Mutating an antibody Fv against a Campylobacter DUF4102 protein

The starting design was an antibody Fv modelled against the beta strands of a DUF4102 domain-containing protein from Campylobacter, with both VH and VL touching the target. All structures and effects described here came from computer prediction, and none was confirmed by experiment.

Target, possibly one domain of the full protein: MLTQKDIVNISPKDKKFLISDSDNLFVLVYPSGKKSFVFDCKDPKTRKLKRITLGQFPQISIKEARDKKMR

Starting design: VH: EVKLEESGGGLVQPGGSMKLSCAASGFTFSDYAMNWVRQSPEKGLEWVAEIDYEDGKIAIYYAESVKERFTILRDDSKSSVYLQMNSLRAEDTGIYYCSRIQDGDEPGKIEILLVWGAGTTVTVSS VL: DIQMTQSPTSLSASVGETVTITCRTSENVNNVLTWYQQKQGKSPQVLVYNAKNLMDGVPSRFSGSGSGTQYSLKINSLQPEDFGTYYCQHSVVYPFTFGGGTKLEIK

Predicted complex (target, then binder):
């Protein structure tokens, strides 16, 4: 599981990439250095697999992202 | 019914050119990244290229082995994706599939190849 | 590019056996790993996404596991319809490379 310090220390690459925190929760890192928390889930009615954005680091913390994932 | 149909394959000499087409139906085409994947006995499945929208702008990615020789294009008005292949080599021989990723309206779409066509065969031989 | 090494390249097994296919990666792929099944003459189909999650309709005898640079697909109680070729693919960063495949033959 990631810490706030781990996320601060992630360096961007030429192409966007993912870093895993926990099951289906990731940090998406853009070439610009932007870092977003994303979560892969299924809509219980449609069964459609979706990736939703929970928020941006540092505006929300990894703890807040985990809390949103649980909702 | 979601369907993808590739066409344009055939026999071509080394150094030649060929354009593949993929016609899509049954979904809102502009919402999805589209991909080309090829398959050969020697290498199995090999991801070739993706075309998507990022922040409302076209975003294109290539495998290093085809970069600068292949061009992926999309025409949303025709619900079609294309692969222009130039400077073809024997190692480009294979079955070429177009594929649609899983739906993701958010940045960082889920990059699983959920829907596949039946493929079109490209043979690069003297 | 992240290299994906599948083992074994091929195997033969009897109906009812349990088999495990592995995928080693040259770099951490952060569980962003998909397993595909390809039956003879058909296009690949997704079995498992994000290393461990079964797609709807995939029998529970399939299971995915692993983390970091080592991942596995396990098939319990092998059935005749399970023969074909299995591929792993990562999608953590472009390019999204595939493993070389594992051909599963049923005795």
């Amino acid at each position: 599981m990631l810490t706030q310090k781990d996320i601060v220390n992630i360096s961007p690459k030429d192409k966007k990439f993912l870093i895993s925190d926990s099951d289906n929760l990731f940090v998406l890192v853009y070439p610009s250095g932007k870092k977003s928390f994303v979560f892969d889930c299924k809509d219980p009615k449609t069964r459609k697999l979706k990736r939703i954005t929970l928020g941006q680091f540092p505006q929300i913390s990894i703890k807040e992202a985990r809390d949103k994932k649980m909702r | 019914e979601v369907k993808l149909e590739e066409s344009g394959g055939g026999l071509v000499q080394p150094g030649g050119s060929m354009k593949l087409s993929c016609a899509a139906s049954g979904f809102t085409f502009s919402d999805y990244a589209m991909n080309w994947v090829r398959q050969s006995p020697e290498k199995g499945l090999e991801w070739v290229a993706e075309i998507d929208y990022e922040d409302g702008k076209i975003a294109i990615y290539y495998a290093e082995s085809v970069k600068e020789r292949f061009t992926i294009l999309r025409d949303d008005s025709k619900s079609s994706v294309y692969l222009q292949m130039n400077s073809l080599r024997a190692e480009d021989t294979g079955i070429y599939y177009c594929s649609r990723i899983q739906d993701g309206d958010e940045p960082g779409k889920i990059e699983i190849l959920l829907v596949w066509g039946a493929g079109t065969t490209v043979t690069v031989s003297s | 590019d992240i290299q994906m090494t599948q083992s074994p390249t091929s195997l033969s097994a009897s109906v009812g056996e349990t088999v495990t296919i592995t995928c080693r990666t040259s770099e951490n792929v952060n569980n962003v790993l998909t397993w595909y099944q390809q039956k003879q003459g058909k296009s690949p189909q997704v079995l498992v996404y994000n290393a461990k999650n079964l797609m709807d309709g995939v029998p529970s005898r399939f299971s995915g596991s692993g983390s970091g640079t080592q991942y596995s697909l396990k098939i319990n109680s092998l059935q005749p319809e399970d023969f074909g070729t299995y591929y792993c693919q990562h999608s953590v960063v472009y390019p999204f490379t595939f493993g070389g495949g594992t051909k599963l033959e049923i005795k």

Residues are numbered sequentially along each chain, not by an antibody scheme. In VL, CDR-L1 and CDR-L3 lay along the target strand from Phe17 to Ser20, while CDR-L2 reached target Asn24, Asp40, Lys42 and Arg47. In VH, CDR-H3 met the target strand from Lys48 to Arg51, and CDR-H2 formed a salt bridge with target Lys16.

The first candidate, VL Asn50→Tyr in CDR-L2, was predicted to diminish binding. The asparagine had hydrogen-bonded to target Asn24 and Asp40 while resting against Phe26. A bulky ring probably could not reproduce the bonds of that compact amide, although the mutant had no reliable pose to inspect. The start remained the working design, the one each candidate was built from and compared with.

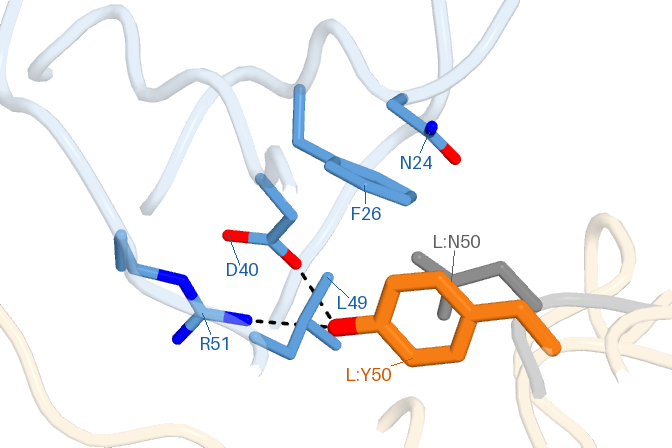
VL Asn50→Tyr is shown with the old side chain gray, the new one orange and target residues, including Asn24, Phe26 and Asp40, blue. Dashes in these pictures mark polar contacts in a single prediction; the text follows the consensus of the predictions, so the two can differ.

VH Ile110→Phe, in CDR-H3, also diminished predicted binding. Isoleucine had nestled against target Asp40, Leu49, Lys50 and Arg51, a reminder that charged residues offer hydrocarbon surface too. The candidate could not be placed with confidence, but a rigid aromatic ring may suit this position less than an aliphatic side chain.

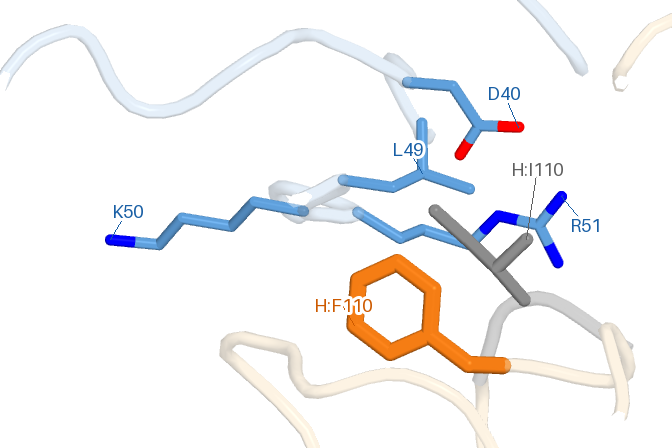
VH Ile110→Phe appears beside target Asp40, Leu49, Lys50 and Arg51.

Combining VH Asp103→Leu in CDR-H3, VL Tyr49→Lys in the framework and VL Asn53→Leu in CDR-L2 was predicted to diminish binding. On the target, the aspartate had touched Lys48, the tyrosine had leaned on Lys42 and Leu49, and the asparagine had hydrogen-bonded to Asn24. With all three changed and the new pose uncertain, no single mutation could be blamed.

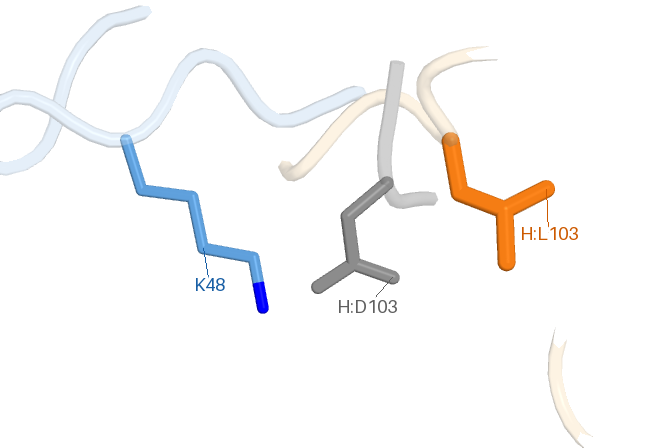
VH Asp103→Leu is overlaid on the earlier pose near target Lys48.

Binding was expected to diminish with VL Asp56→Pro in CDR-L2. The aspartate had formed salt bridges with target Lys42 and Arg47. No dependable pose emerged, but proline lacks the charge for those pairings and also constrains the backbone, and either could have mattered.

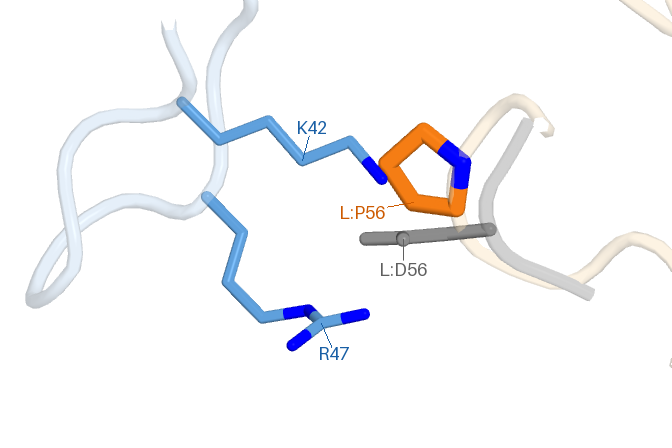
VL Asp56→Pro is drawn with target Lys42 and Arg47.

In CDR-L1, VL Val32→Glu was predicted to diminish binding. Valine had covered target Leu18 and Phe26, a hydrophobic patch. Where the glutamate would sit was unclear, though burying a carboxylate there would probably strip away its water and offer little in return.

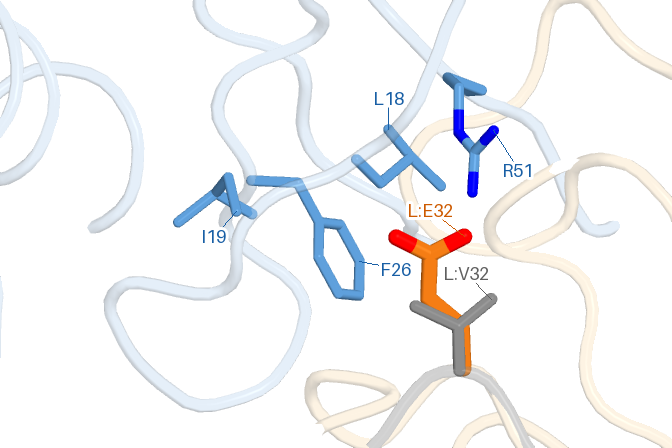
VL Val32→Glu is superimposed on the earlier pose among target Leu18, Ile19, Phe26 and Arg51.

The framework mutation VL Tyr49→Arg diminished computed binding as well. It removed the ring that had lain against target Lys42 and Leu49 and introduced a positive charge near that lysine. Lost packing and repulsion were both plausible causes, but the modelled complex was too uncertain to separate them.

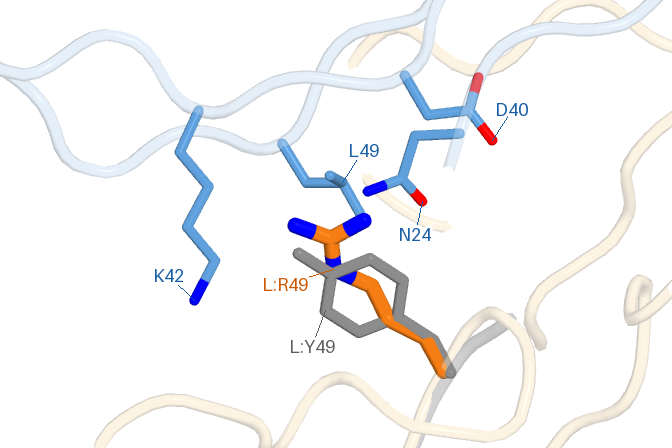
VL Tyr49→Arg is laid onto the earlier pose with target Asn24, Asp40, Lys42 and Leu49.

For VL Val92→Tyr in CDR-L3, the prediction was diminished binding. Valine had touched target Leu18 and shared a backbone-to-backbone hydrogen bond with it. Such bonds require close, well-aligned chains, and a stiff ring may have disturbed that alignment, although no trustworthy pose was available to show it.

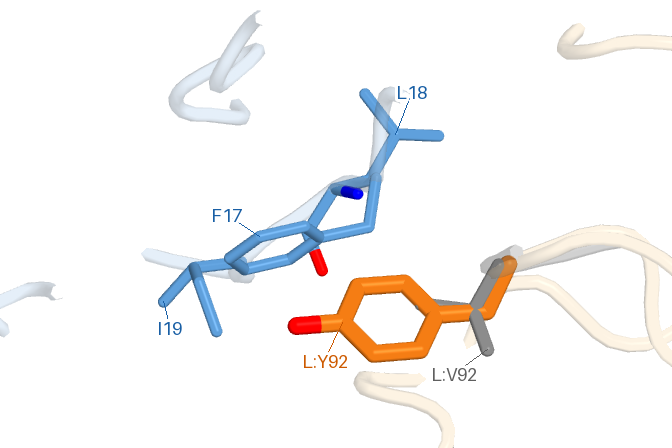
VL Val92→Tyr is overlaid on the earlier pose beside target Phe17, Leu18 and Ile19.

Reversing a charge in CDR-L2 with VL Asp56→Arg was predicted to diminish binding. The acidic partner of target Lys42 and Arg47 became a residue likely to repel them. The pose was unresolved, but together with the proline result, this suggested that the basic patch favored a negative charge.

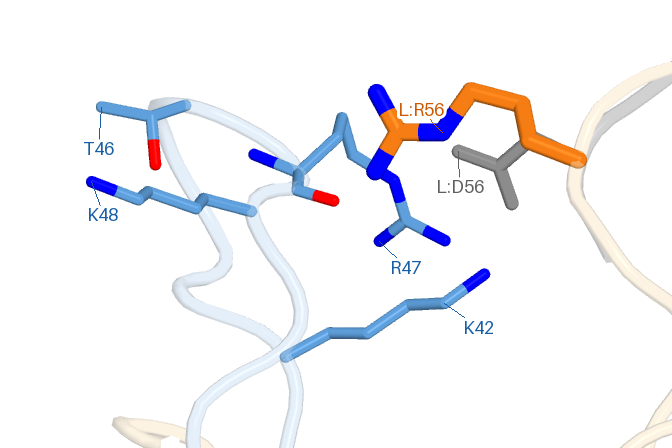
VL Asp56→Arg is set on the earlier pose near target Lys42, Arg47 and Lys48.

VL Val92→Ala, in CDR-L3, was predicted to boost binding greatly. Alanine gave up valine's packing against target Leu18 but kept the backbone hydrogen bond. Elsewhere, VL Asn30 gained hydrogen bonds to the backbone and side chain of target Ser20, and VL Lys52 gained a salt bridge with target Asp23. Removing a branch next to the backbone may have let VL settle more comfortably along the strand. This candidate became the working design.

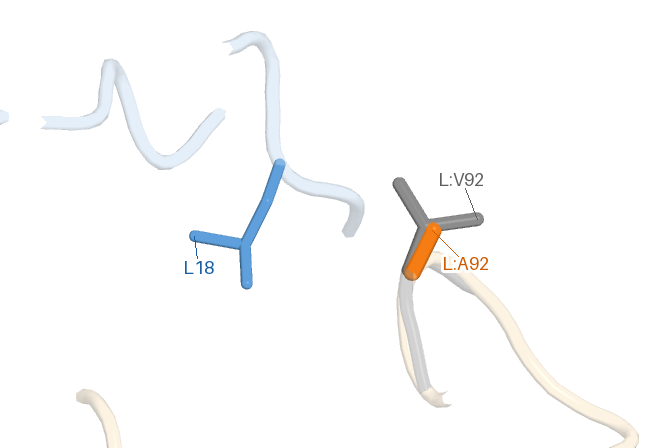
VL Val92→Ala is shown next to target Leu18.

In CDR-H3, VH Gly104→Gln sharply diminished predicted binding. The glycine had made no consistent contact with the target and the mutant could not be reliably placed, so contacts did not explain the loss. Glycine can adopt backbone angles that other residues resist, and the loop may have needed that freedom.

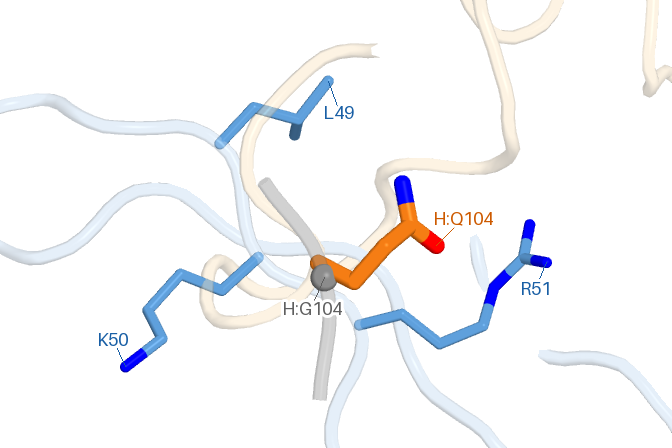
VH Gly104→Gln is superimposed on the earlier pose with target Leu49, Lys50 and Arg51.

The CDR-H2 mutation VH Glu54→Pro was predicted to diminish binding. Glutamate had formed a salt bridge with target Lys16, whereas proline made no lasting contact. Losing that charge pair was the simplest explanation, though proline might also have reshaped the loop.

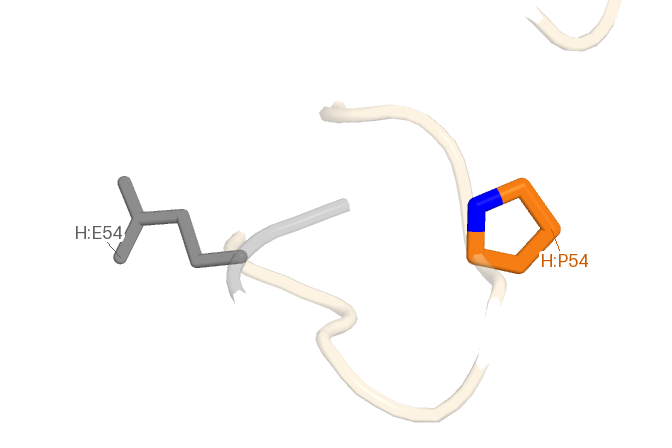
VH Glu54→Pro is shown with the old binder laid onto the new pose and no target residue close enough to draw.

A candidate carrying VL Tyr49→Asp in the framework, with VL Ala92→Glu and VL Tyr94→Gln in CDR-L3, was predicted to diminish binding severely. The original residues had, respectively, rested on target Lys42 and Leu49, bonded to the backbone of Leu18 and grazed Lys15. No clear pose emerged, and the effects could not be separated, although losing VL Tyr49 had again accompanied a setback.

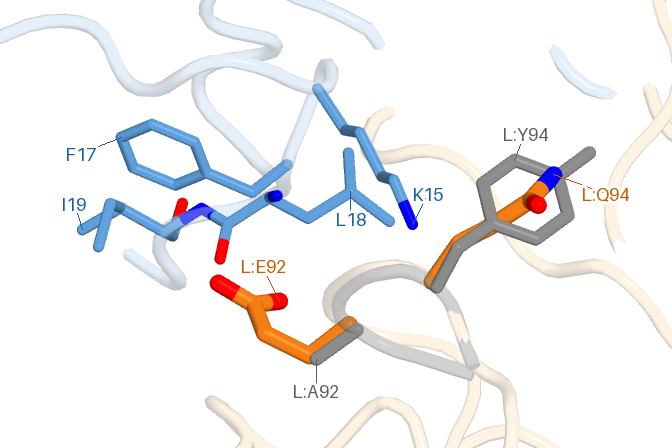
VL Ala92→Glu and Tyr94→Gln are overlaid on the earlier pose near target Lys15, Phe17, Leu18 and Ile19.

VH Asp105→Glu, in CDR-H3, left predicted binding essentially unchanged. Aspartate had only brushed target Lys50, and glutamate found no regular partner, so there was apparently little to gain or lose in this pose. The working design kept its aspartate.

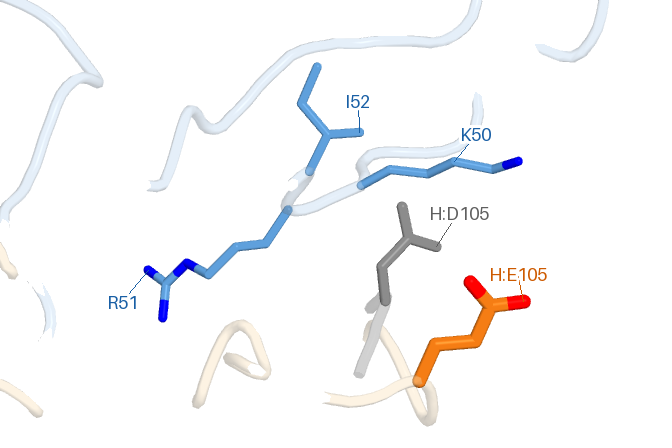
VH Asp105→Glu appears with target Lys50, Arg51 and Ile52.

With VL Asp56→Glu in CDR-L2, binding was predicted to diminish. Glutamate preserved the salt bridges to target Lys42 and Arg47, yet Lys42 lost its packing against VL Tyr49 and its hydrogen bond to the backbone of VL Leu54. The extra methylene may have held the lysine away from those neighbors, implying that length mattered here as well as charge.

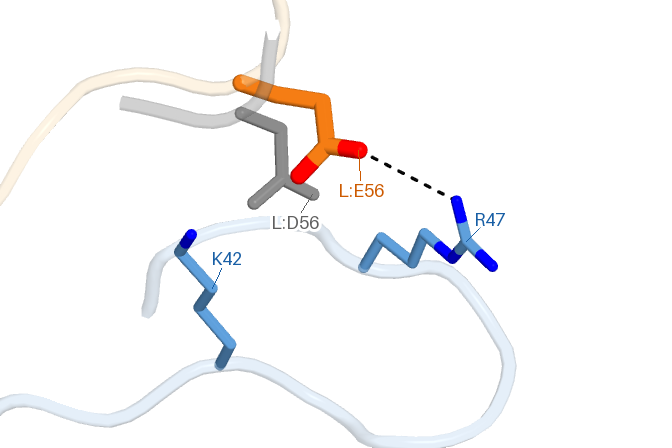
VL Asp56→Glu is drawn beside target Lys42 and Arg47.

In CDR-L1, VL Asn30→Glu was predicted to boost binding. Glutamate still lay against target Ile19 and Ser20 and hydrogen-bonded to the Ser20 backbone, but it lost asparagine's contacts with Leu18 and the bond to the Ser20 side chain. Those changes did not explain the gain. The mutation joined VL Ala92 in the working design.

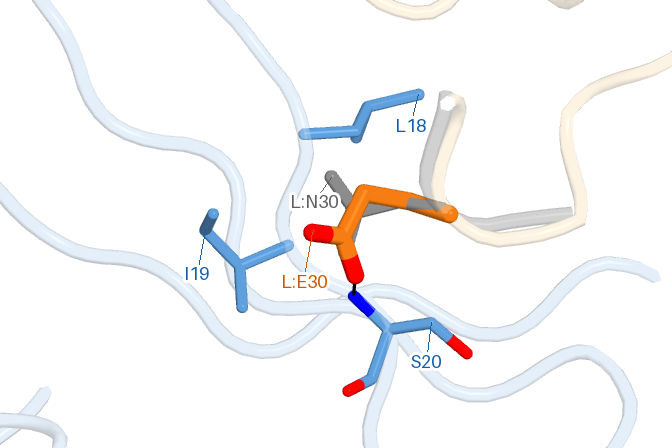
VL Asn30→Glu is shown alongside target Leu18, Ile19 and Ser20.

VH Lys109→Gln, in CDR-H3, was predicted to diminish binding greatly. Lysine had hydrogen-bonded to target Arg51 through its backbone, which glutamine could in principle do too. With no reliable pose for the mutant, the cause remained unclear.

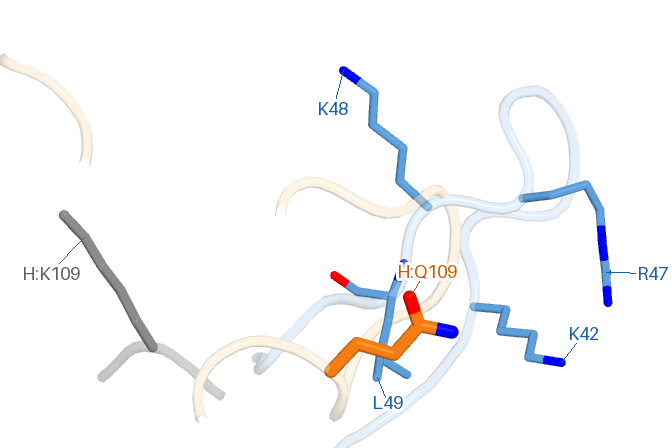
VH Lys109→Gln is laid onto the earlier pose with target Lys42, Arg47, Lys48 and Leu49.

Combining VH Lys109→Gln and VH Ile110→Leu in CDR-H3 with VL Ala92→Arg in CDR-L3 was predicted to boost binding. VH Gln109 kept the backbone bond to target Arg51, touched Leu28 and hydrogen-bonded to Thr53. Where isoleucine had faced target Asp40 and Leu49 through Arg51, VH Leu110 lay against Lys16, Phe17, Leu18 and Leu28, with its backbone bonded to Arg51. VL Arg92 retained the backbone pairing with target Leu18 and added packing and further hydrogen bonding to that residue.

Elsewhere, VH Asp52 and Asp55 gained salt bridges with target Lys16 and Lys34, respectively, and VH Asp103 paired its backbone with that of target Leu49. These changes suggested that CDR-H3 had settled into a different arrangement. The glutamine had been harmful alone, so its effect apparently depended on its companions, and none of the three could take sole credit. All were carried forward.

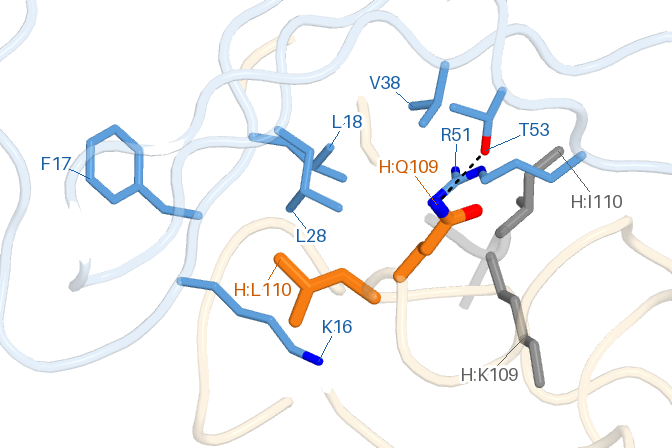
VH Ile110→Leu and Lys109→Gln are shown with the old binder laid onto the new pose, among target residues including Lys16, Leu18, Leu28, Arg51 and Thr53.

That candidate was the best overall and was predicted to boost binding greatly over the start, with a confidently modelled interface. Its net mutations were VH Lys109→Gln, VH Ile110→Leu, VL Asn30→Glu and VL Val92→Arg.

Final design: VH: EVKLEESGGGLVQPGGSMKLSCAASGFTFSDYAMNWVRQSPEKGLEWVAEIDYEDGKIAIYYAESVKERFTILRDDSKSSVYLQMNSLRAEDTGIYYCSRIQDGDEPGQLEILLVWGAGTTVTVSS VL: DIQMTQSPTSLSASVGETVTITCRTSENVENVLTWYQQKQGKSPQVLVYNAKNLMDGVPSRFSGSGSGTQYSLKINSLQPEDFGTYYCQHSRVYPFTFGGGTKLEIK

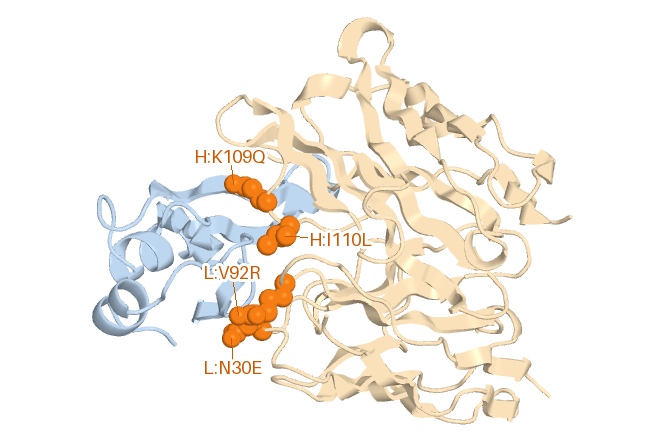
The whole final complex is shown with the target pale blue, the binder pale orange and the side chains that differ from the start as orange spheres.

Taken together, the predictions favored a binder that hydrogen-bonded to the backbone of the target's strands. VL position 92 paired with target Leu18, VL Glu30 reached Ser20, and in the final pose VH Asp103 and Asp105 ran along target Leu49 to Thr53. Size alone did not govern VL position 92: alanine beat valine, tyrosine fell short of it, and arginine served in combination. Hydrophobic packing came from VL Val32 on target Leu18 and Phe26, VL Tyr49 on Lys42 and Leu49, and an aliphatic residue at VH position 110.

Around that packing, the predictions favored a compact amide at VL Asn50 for target Asn24 and Asp40, an acid at VH Glu54 for target Lys16, and specifically aspartate at VL position 56 for target Lys42 and Arg47. They argued against the aromatic replacements tried at VL positions 50 and 92 and VH position 110, an acid on the hydrophobic patch, giving up VL Tyr49 or VH Gly104, and introducing VH Gln109 without its accompanying mutations.